This target is a stretch of the aerobic respiration control sensor protein ArcB from Rhodobacterales, possibly just one domain of it. ArcB is best known as a bacterial sensor that helps cells adjust to oxygen supply.

Target sequence: MNRSLKLLYVEDDQFDAAMLVRSFERYAKDMNCHIQIAETVSEAIAQISQTAFDAVLLDWNLTDGSGPDVASHMRATNISAPIIFLSGAWVGSQLAEAENYETIGCLNKVYDRNQIEGIYNLVLRHVA

The binder is a 76-residue miniprotein whose two helices, with the loop between them, face the target.

Starting design: SASLKLTHKGEIHTVTASPKKIRKLQILINSLMEIDEDDEEEAVGMAEEGLEALNLDMSLNAKDIVEVAWEIRKQQ

Predicted starting complex, target first:
């Protein structure tokens, strides 16, 4: 019996979404991961209410709000799935705010093997 | 605005766009450099999706960008 991991990626930028999905397909194809995309806070909240994700990857800035808006909703509704924040550039106030949501990582948006495998291993460690 | 000069089949192509789009084009090229030449279909697919999202004003298509990336890799 093989377990598949279901990951939600909340990202409104089409390029970043395509790059992450393609990079997971290349570097994590043997890891049985399935990526679903939400482009807005509202869509993310709707998907989280319908599906038990093994982890949620959050872009910080979104069209109708922010990654923290999704994270706050998850914790307020007792959804304990691990959270990883992704950003193109981090500032100290964002990193401090991210700590409020029991996040397991704050990562830059790079799409190399090390980061994709790192994301997978962080998630796997927490769901095991 | 910003620009990036790409060499394809010995000719220089200058791409001009916002600094954000130019940084993402560079990210795409760097990612394509990591794809094995035996996986051309995957590389072209990534380039197609990346270029569609960027919507750049340039003459190079997805396969051309893969060739650009792999030529850069040969020089490393």
């Amino acid at each position: 019996m093989n377990r598949s991991l279901k990951l939600l990626y909340v990202e409104d930028d089409q390029f970043d979404a395509a790059m992450l999905v393609r990079s997971f397909e290349r570097y994590a194809k043997d890891m049985n991961c399935h990526i679903q995309i939400a482009e807005t806070v509202s869509e993310a909240i709707a998907q989280i209410s319908q599906t038990a994700f093994d982890a949620v990857l959050l872009d910080w800035n979104l069209t109708d709000g922010s990654g923290p808006d999704v994270a706050s909703h998850m914790r307020a509704t007792n959804i304990s799935a691990p959270i990883i924040f992704l950003s193109g550039a981090w500032v100290g106030s964002q990193l401090a705010e991210a700590e409020n949501y029991e996040t397991i990582g704050c990562l830059n948006k790079v799409y190399d093997r090390n980061q994709i495998e790192g994301i997978y291993n962080l998630v796997l460690r927490h769901v095991a | 605005s910003a620009s990036l000069k790409l060499t394809h089949k010995g000719e220089i192509h200058t791409v001009t766009a916002s600094p954000k789009k130019i940084r993402k084009l560079q990210i795409l090229i760097n990612s394509l450099m990591e794809i094995d030449e035996d996986d051309e279909e995957e590389a072209v697919g990534m380039a197609e999706e990346g270029l569609e999202a960027l919507n750049l004003d340039m003459s190079l298509n997805a396969k051309d960008i893969v060739e650009v990336a792999w030529e850069i890799r040969k020089q490393q």

The site combines a target helix with a nearby loop. The helix offers greasy F15 and M19, acidic D16 and basic R22 and R26, with acidic D13 just before it; the loop adds K109, V110, Y111 and D112. At the start, binder K24 pairs with D13 and D16, L28 covers F15 and M19, and E49 pairs with R22. Every structure here, and every gain, loss or tie, is a computed estimate, not a measurement.

### Mutant 1: K24N + I27F + E42W

These mutations alter two positions on helix 1 and one on helix 2, and the mutant is a far poorer predicted binder. In the working design, K24 forms salt bridges with the target's D13 and D16, I27 touches Y111, and E42 lies against R26. The mutant has no reliable predicted placement, so its new contacts can't be read. Neutral asparagine can't replace lysine's charge pairing, which may be part of the problem.

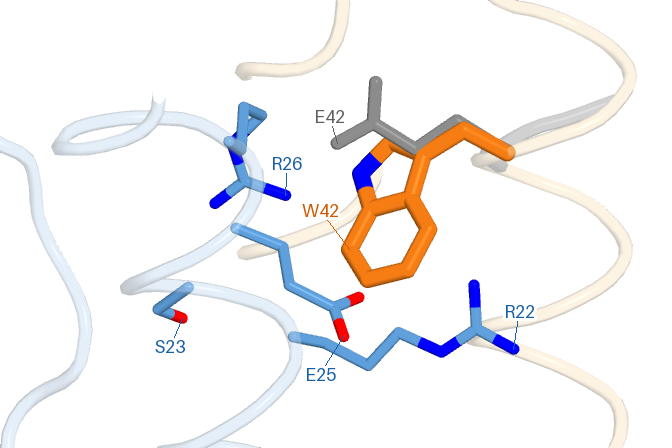
Old side chain in gray, new one in orange and target residues in blue: E42W, with the mutant laid onto the earlier design's pose, near R22, S23, E25 and R26. Here and below, any dashes link polar atoms that lie close in one sampled model; a bond that most other predictions lack is treated as absent in the text.

### Mutant 2: I27M + L28S

With two neighbors on helix 1 changed, this is a poorer predicted binder. I27 sits against Y111 and L28 covers F15 and M19, but the model gives no dependable view of what M27 and S28 do instead. Serine is small and polar, so it is probably a weak substitute for leucine over two greasy side chains. The pair can't be separated here.

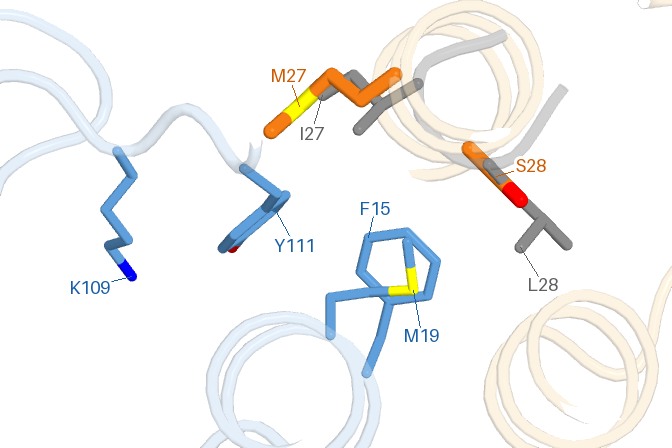
I27M and L28S, with target residues F15, M19, K109 and Y111.

### Mutant 3: S31F + G45Y

One mutation is on helix 1, the other on helix 2, and together they make a better predicted binder. S31 has only slight contact with M19 and Y111; F31 lies across M19, R22, S23 and Y27. Position 45 stays at the edge of R22 either way. E42 also gains a salt bridge with R26, while L28 loses its contact with M19. The larger, greasy F31 plausibly helps, though G45Y came along with it. Both mutations are carried forward.

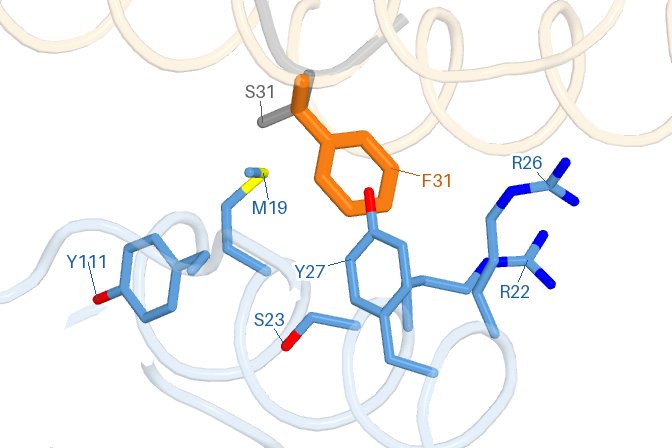
S31F, with target residues M19, R22, S23, R26, Y27 and Y111.

### Mutant 4: L28I + F31L + D39N

Two helix 1 mutations join one in the loop between the helices, and the result is a far poorer predicted binder. I28 still covers F15. L31 gives up F31's four contacts and touches Y111 instead, while N39 loses D39's light touch on R26. Elsewhere, K24 drops its salt bridge with D16 and A53 leaves Q14. Losing a negative charge near R26 may contribute, but the three mutations can't be untangled. The working design keeps L28, F31 and D39.

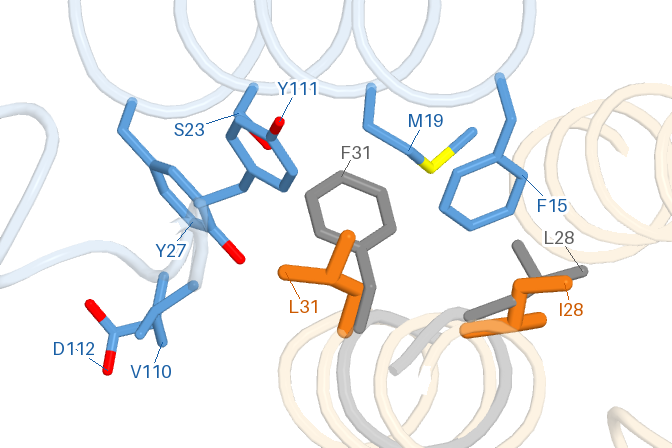
F31L and L28I, with target residues F15, M19, S23, Y27, V110, Y111 and D112.

### Mutant 5: K24F + I27L + E42W

Again positions 24, 27 and 42 change together, and again the mutant is a far poorer predicted binder. The working design has K24 paired with D13 and D16, I27 against F15 and Y111, and E42 paired with R26. No trustworthy placement emerges for the mutant. Two charged residues facing opposite charges have become uncharged aromatics, a likely reason for the drop.

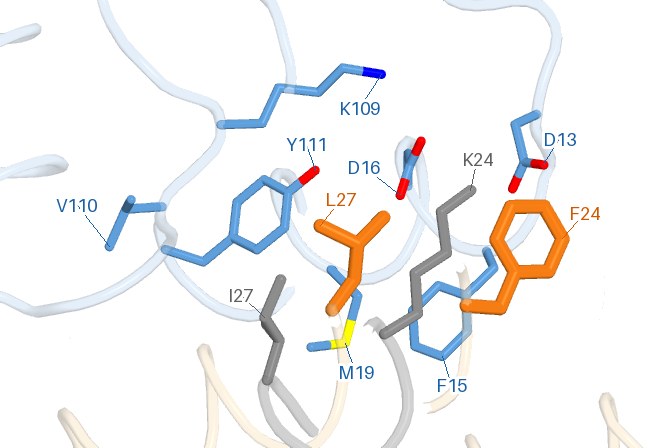
K24F and I27L, with target residues D13, F15, D16, M19, K109, V110 and Y111.

### Mutant 6: I27L + D39Y + L54I

Changing helix 1, the loop and helix 2 at once gives a poorer predicted binder. L27 keeps F15 and Y111 and adds V110, and I54 still covers F15, so the greasy contacts hold up. The charged ones don't: Y39 no longer reaches R26, E42 loses its salt bridge with R26, and K24 loses the one with D16. Weaker charge pairing is the likeliest explanation.

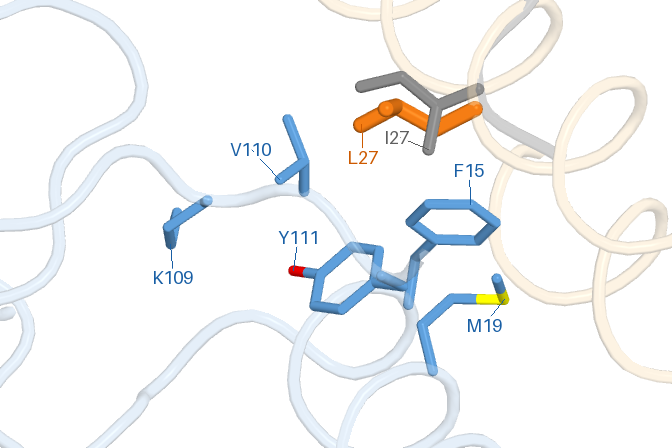
I27L, with target residues F15, M19, K109, V110 and Y111.

### Mutant 7: I27V

This single mutation trims one helix 1 side chain, and the mutant is about as good a predicted binder as the working design. V27 touches F15 and Y111, just as I27 does. Valine is slightly smaller but equally greasy, which fits the lack of change. The working design keeps I27.

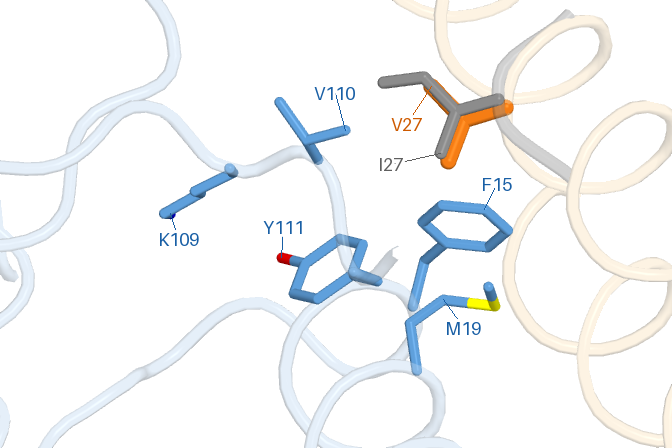
I27V, with target residues F15, M19, K109, V110 and Y111.

### Mutant 8: I27V + E34R + D39A

Here I27V returns with mutations at the end of helix 1 and in the loop, in what proves a far poorer predicted binder. E34's hydrogen bond to Y27 gives way to a salt bridge between R34 and D112, and A39 doesn't reach R26. There are gains: K20 pairs with D13, L28 touches M19 and F31 touches Y111. Against them, V27 loses Y111, K24 loses D13, I35 leaves R26 and A53 leaves Q14. Since I27V alone is neutral, suspicion falls on E34R, D39A or the combination; both remove a negative charge from a site rich in arginine.

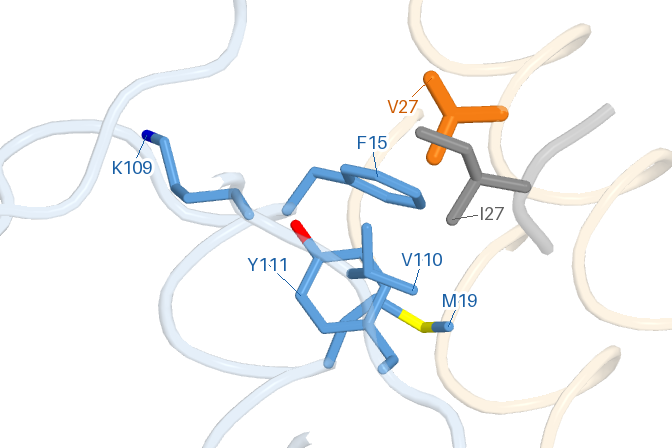
I27V in this mutant, with target residues F15, M19, K109, V110 and Y111.

### Mutant 9: E49D

Shortening one acidic side chain on helix 2 makes a poorer predicted binder. D49 keeps the salt bridge with R22 but loses E49's contact with A18. The charge is unchanged, so the shorter reach is the probable cause.

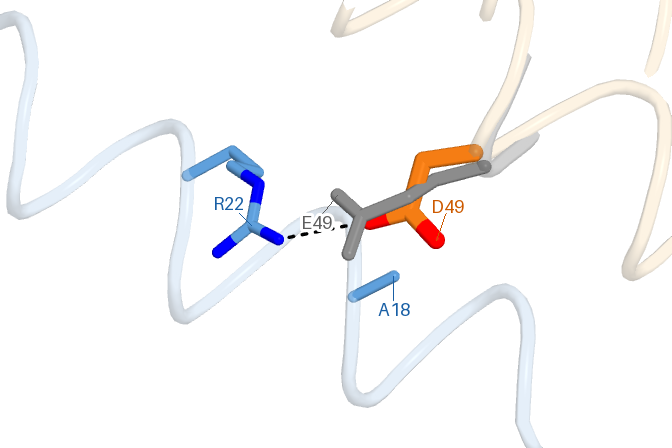
E49D, with target residues A18 and R22.

### Mutant 10: L28H + E42K

One mutation on each helix yields a far poorer predicted binder. L28 covers F15 and E42 pairs with R26 in the working design; the mutant's own contacts are too uncertain to describe. K42 would bring a positive charge toward positive R26, so repulsion is a reasonable suspicion, though L28H may matter as much.

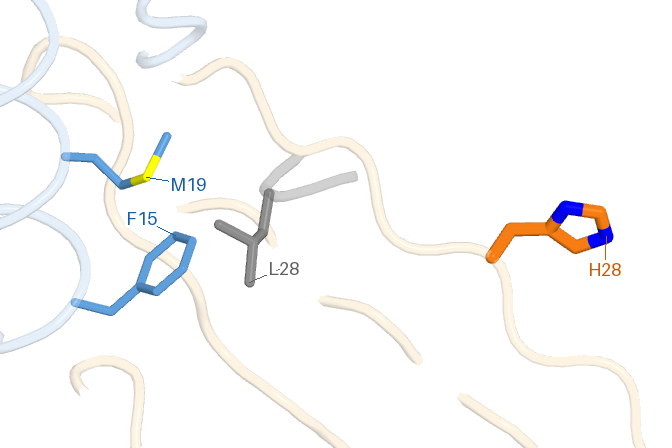
L28H, with the mutant laid onto the earlier design's pose, near F15 and M19.

### Mutant 11: I35M + G50Q

A loop mutation and a helix 2 mutation combine in a poorer predicted binder. M35 stays against R26 as I35 does, and Q50 now lies on F15 and M19, where G50 only brushes F15. Meanwhile E42 loses its salt bridge with R26. That lost charge pairing may outweigh the added contact, but the contacts don't show which mutation is responsible.

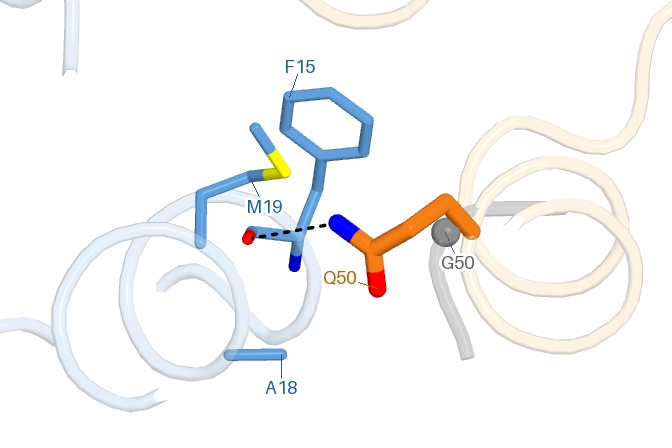
G50Q, with target residues F15, A18 and M19.

### Mutant 12: L28Q

This time position 28 on helix 1 changes alone, and the mutant is a far poorer predicted binder. L28 covers F15; with Q28, the model can't place the binder with confidence. Glutamine is similar in size to leucine but polar, so the loss of greasiness is the likely culprit.

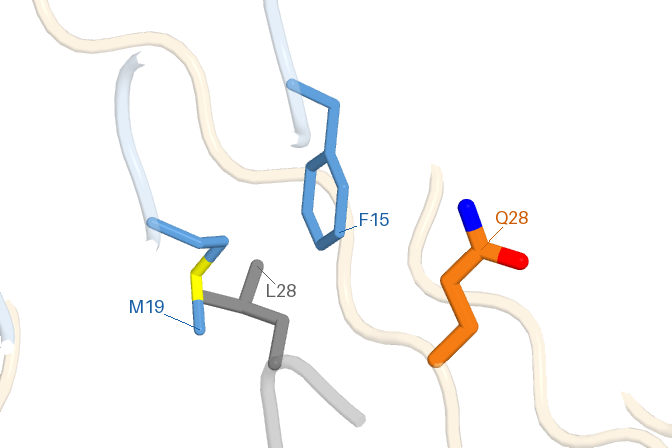
L28Q, with the mutant laid onto the earlier design's pose, near F15 and M19.

### Mutant 13: F31L

On its own, this helix 1 mutation gives a far better predicted binder. L31 keeps F31's contact with M19 but trades R22, S23 and Y27 for Y111 and D112. The E34 side chain gains a hydrogen bond to the backbone of R113, despite sitting near like-charged D112, and E42 now lies against R26 as well. Leucine's smaller bulk may let the surroundings fit better. The same mutation also appears in mutant 4, so that drop probably owes more to its companions or to the combination. L31 joins the working design.

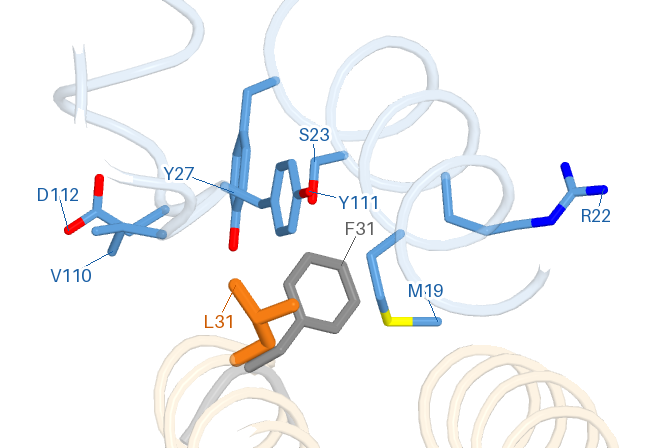
F31L, with target residues M19, R22, S23, Y27, V110, Y111 and D112.

### Mutant 14: T7E

This mutation lies on strand 1, and the mutant is on a par with the working design as a predicted binder. Neither T7 nor E7 has a steady contact with the target, so a neutral result is unsurprising. T7 stays for now.

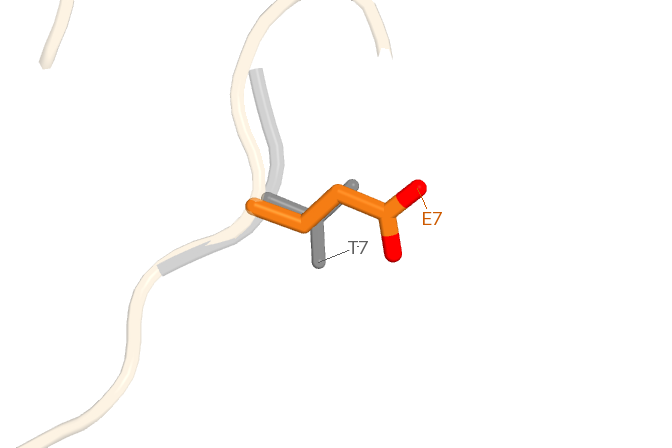
T7E, with no target residue close enough to be drawn.

### Mutant 15: E34Y + Y45Q + E49Y

Three mutations across both helices produce a far poorer predicted binder. Y34 loses all of E34's contacts, including the hydrogen bonds to Y27 and to the backbone of R113. Q45 makes a hydrogen bond to R22, where Y45 lay against it. Y49 still touches R22 but loses the salt bridge and A18. I27 regains Y111, to little avail. Losing two acidic side chains is the likeliest cost.

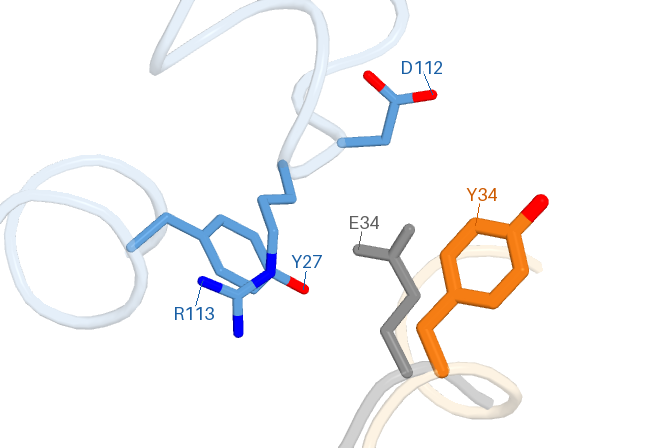
E34Y, with target residues Y27, D112 and R113.

### Mutant 16: I27P + I35L

A proline within helix 1 and a leucine in the loop make a far poorer predicted binder. I27 touches F15 and I35 lies against R26 in the working design, but the mutant's placement is unreliable. Proline tends to disrupt helices, which could disturb its neighbors too; I35L's share is unknown.

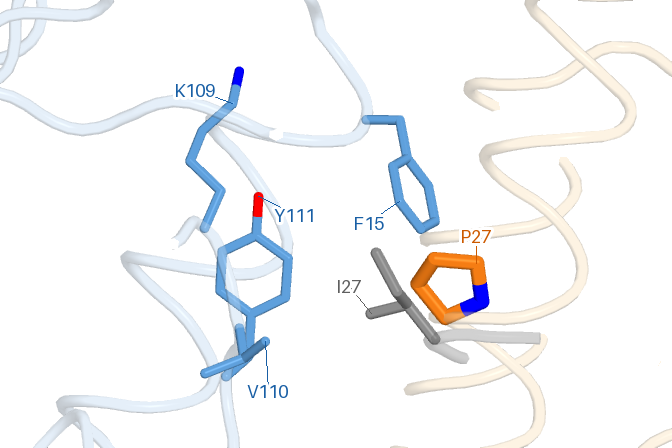
I27P, with target residues F15, K109, V110 and Y111.

### Mutant 17: T7E + A17S + Y45G

Mutations on strands 1 and 2 join one on helix 2 in a better predicted binder. Positions 7 and 17 have no steady target contact before or after. Y45 lies against R22, while G45 makes a hydrogen bond to R22 through its own backbone; E49 loses its packing against R22. T7E alone is neutral, but the contacts don't settle whether A17S, Y45G or the combination helps. All three are carried forward.

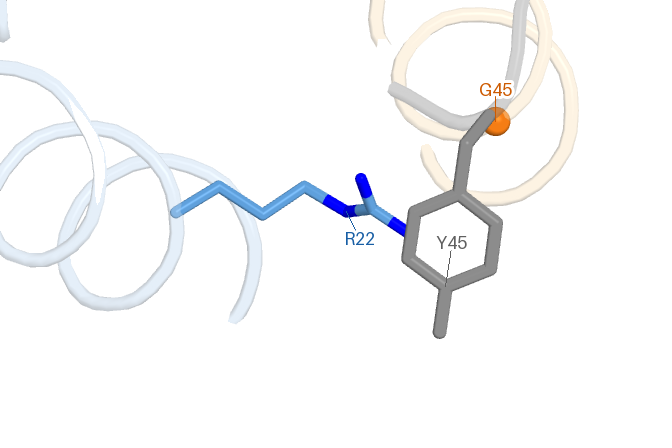
Y45G, with target residue R22.

### The finished design

The last mutant is the best of the series, and a far better predicted binder than the start. With position 45 back to glycine, it differs from the start only by T7E, A17S and S31L.

Final design: SASLKLEHKGEIHTVTSSPKKIRKLQILINLLMEIDEDDEEEAVGMAEEGLEALNLDMSLNAKDIVEVAWEIRKQQ

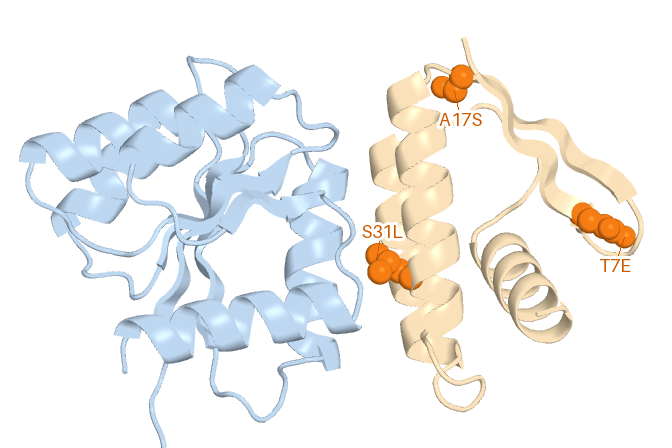
The whole final complex, target in pale blue and binder in pale orange, with side chains that differ from the start as orange spheres.

### What this target wants from a binder

The predictions favor a greasy center ringed by matched charges. L28 covers F15, and L28Q alone is enough to undo the predicted binding; serine, histidine and isoleucine appear only in poorer combinations. At position 31, leucine beats phenylalanine in the one direct comparison, reaching M19, Y111 and D112. Position 27 tolerates valine, but proline looks risky. M46, A53 and L54 add further contacts around M19, R22, Q14 and F15, though the first two are never tested.

Around that center, a basic residue at 24 suits D13 and D16, while acidic residues at 39, 42 and 49 suit R26 and R22. At 49, glutamate is favored over the shorter aspartate. E34 bonds to Y27 and to the backbone of R113, and both its replacements fall in far poorer mutants. The evidence at 24, 34, 39 and 42 comes only from combined mutations, so it is suggestive rather than settled.

The things to avoid are polar side chains over F15 and lost or reversed charges beside the arginines. More contact isn't a goal in itself: Q50 gains some in a poorer mutant, and L31 wins while giving up several of F31's.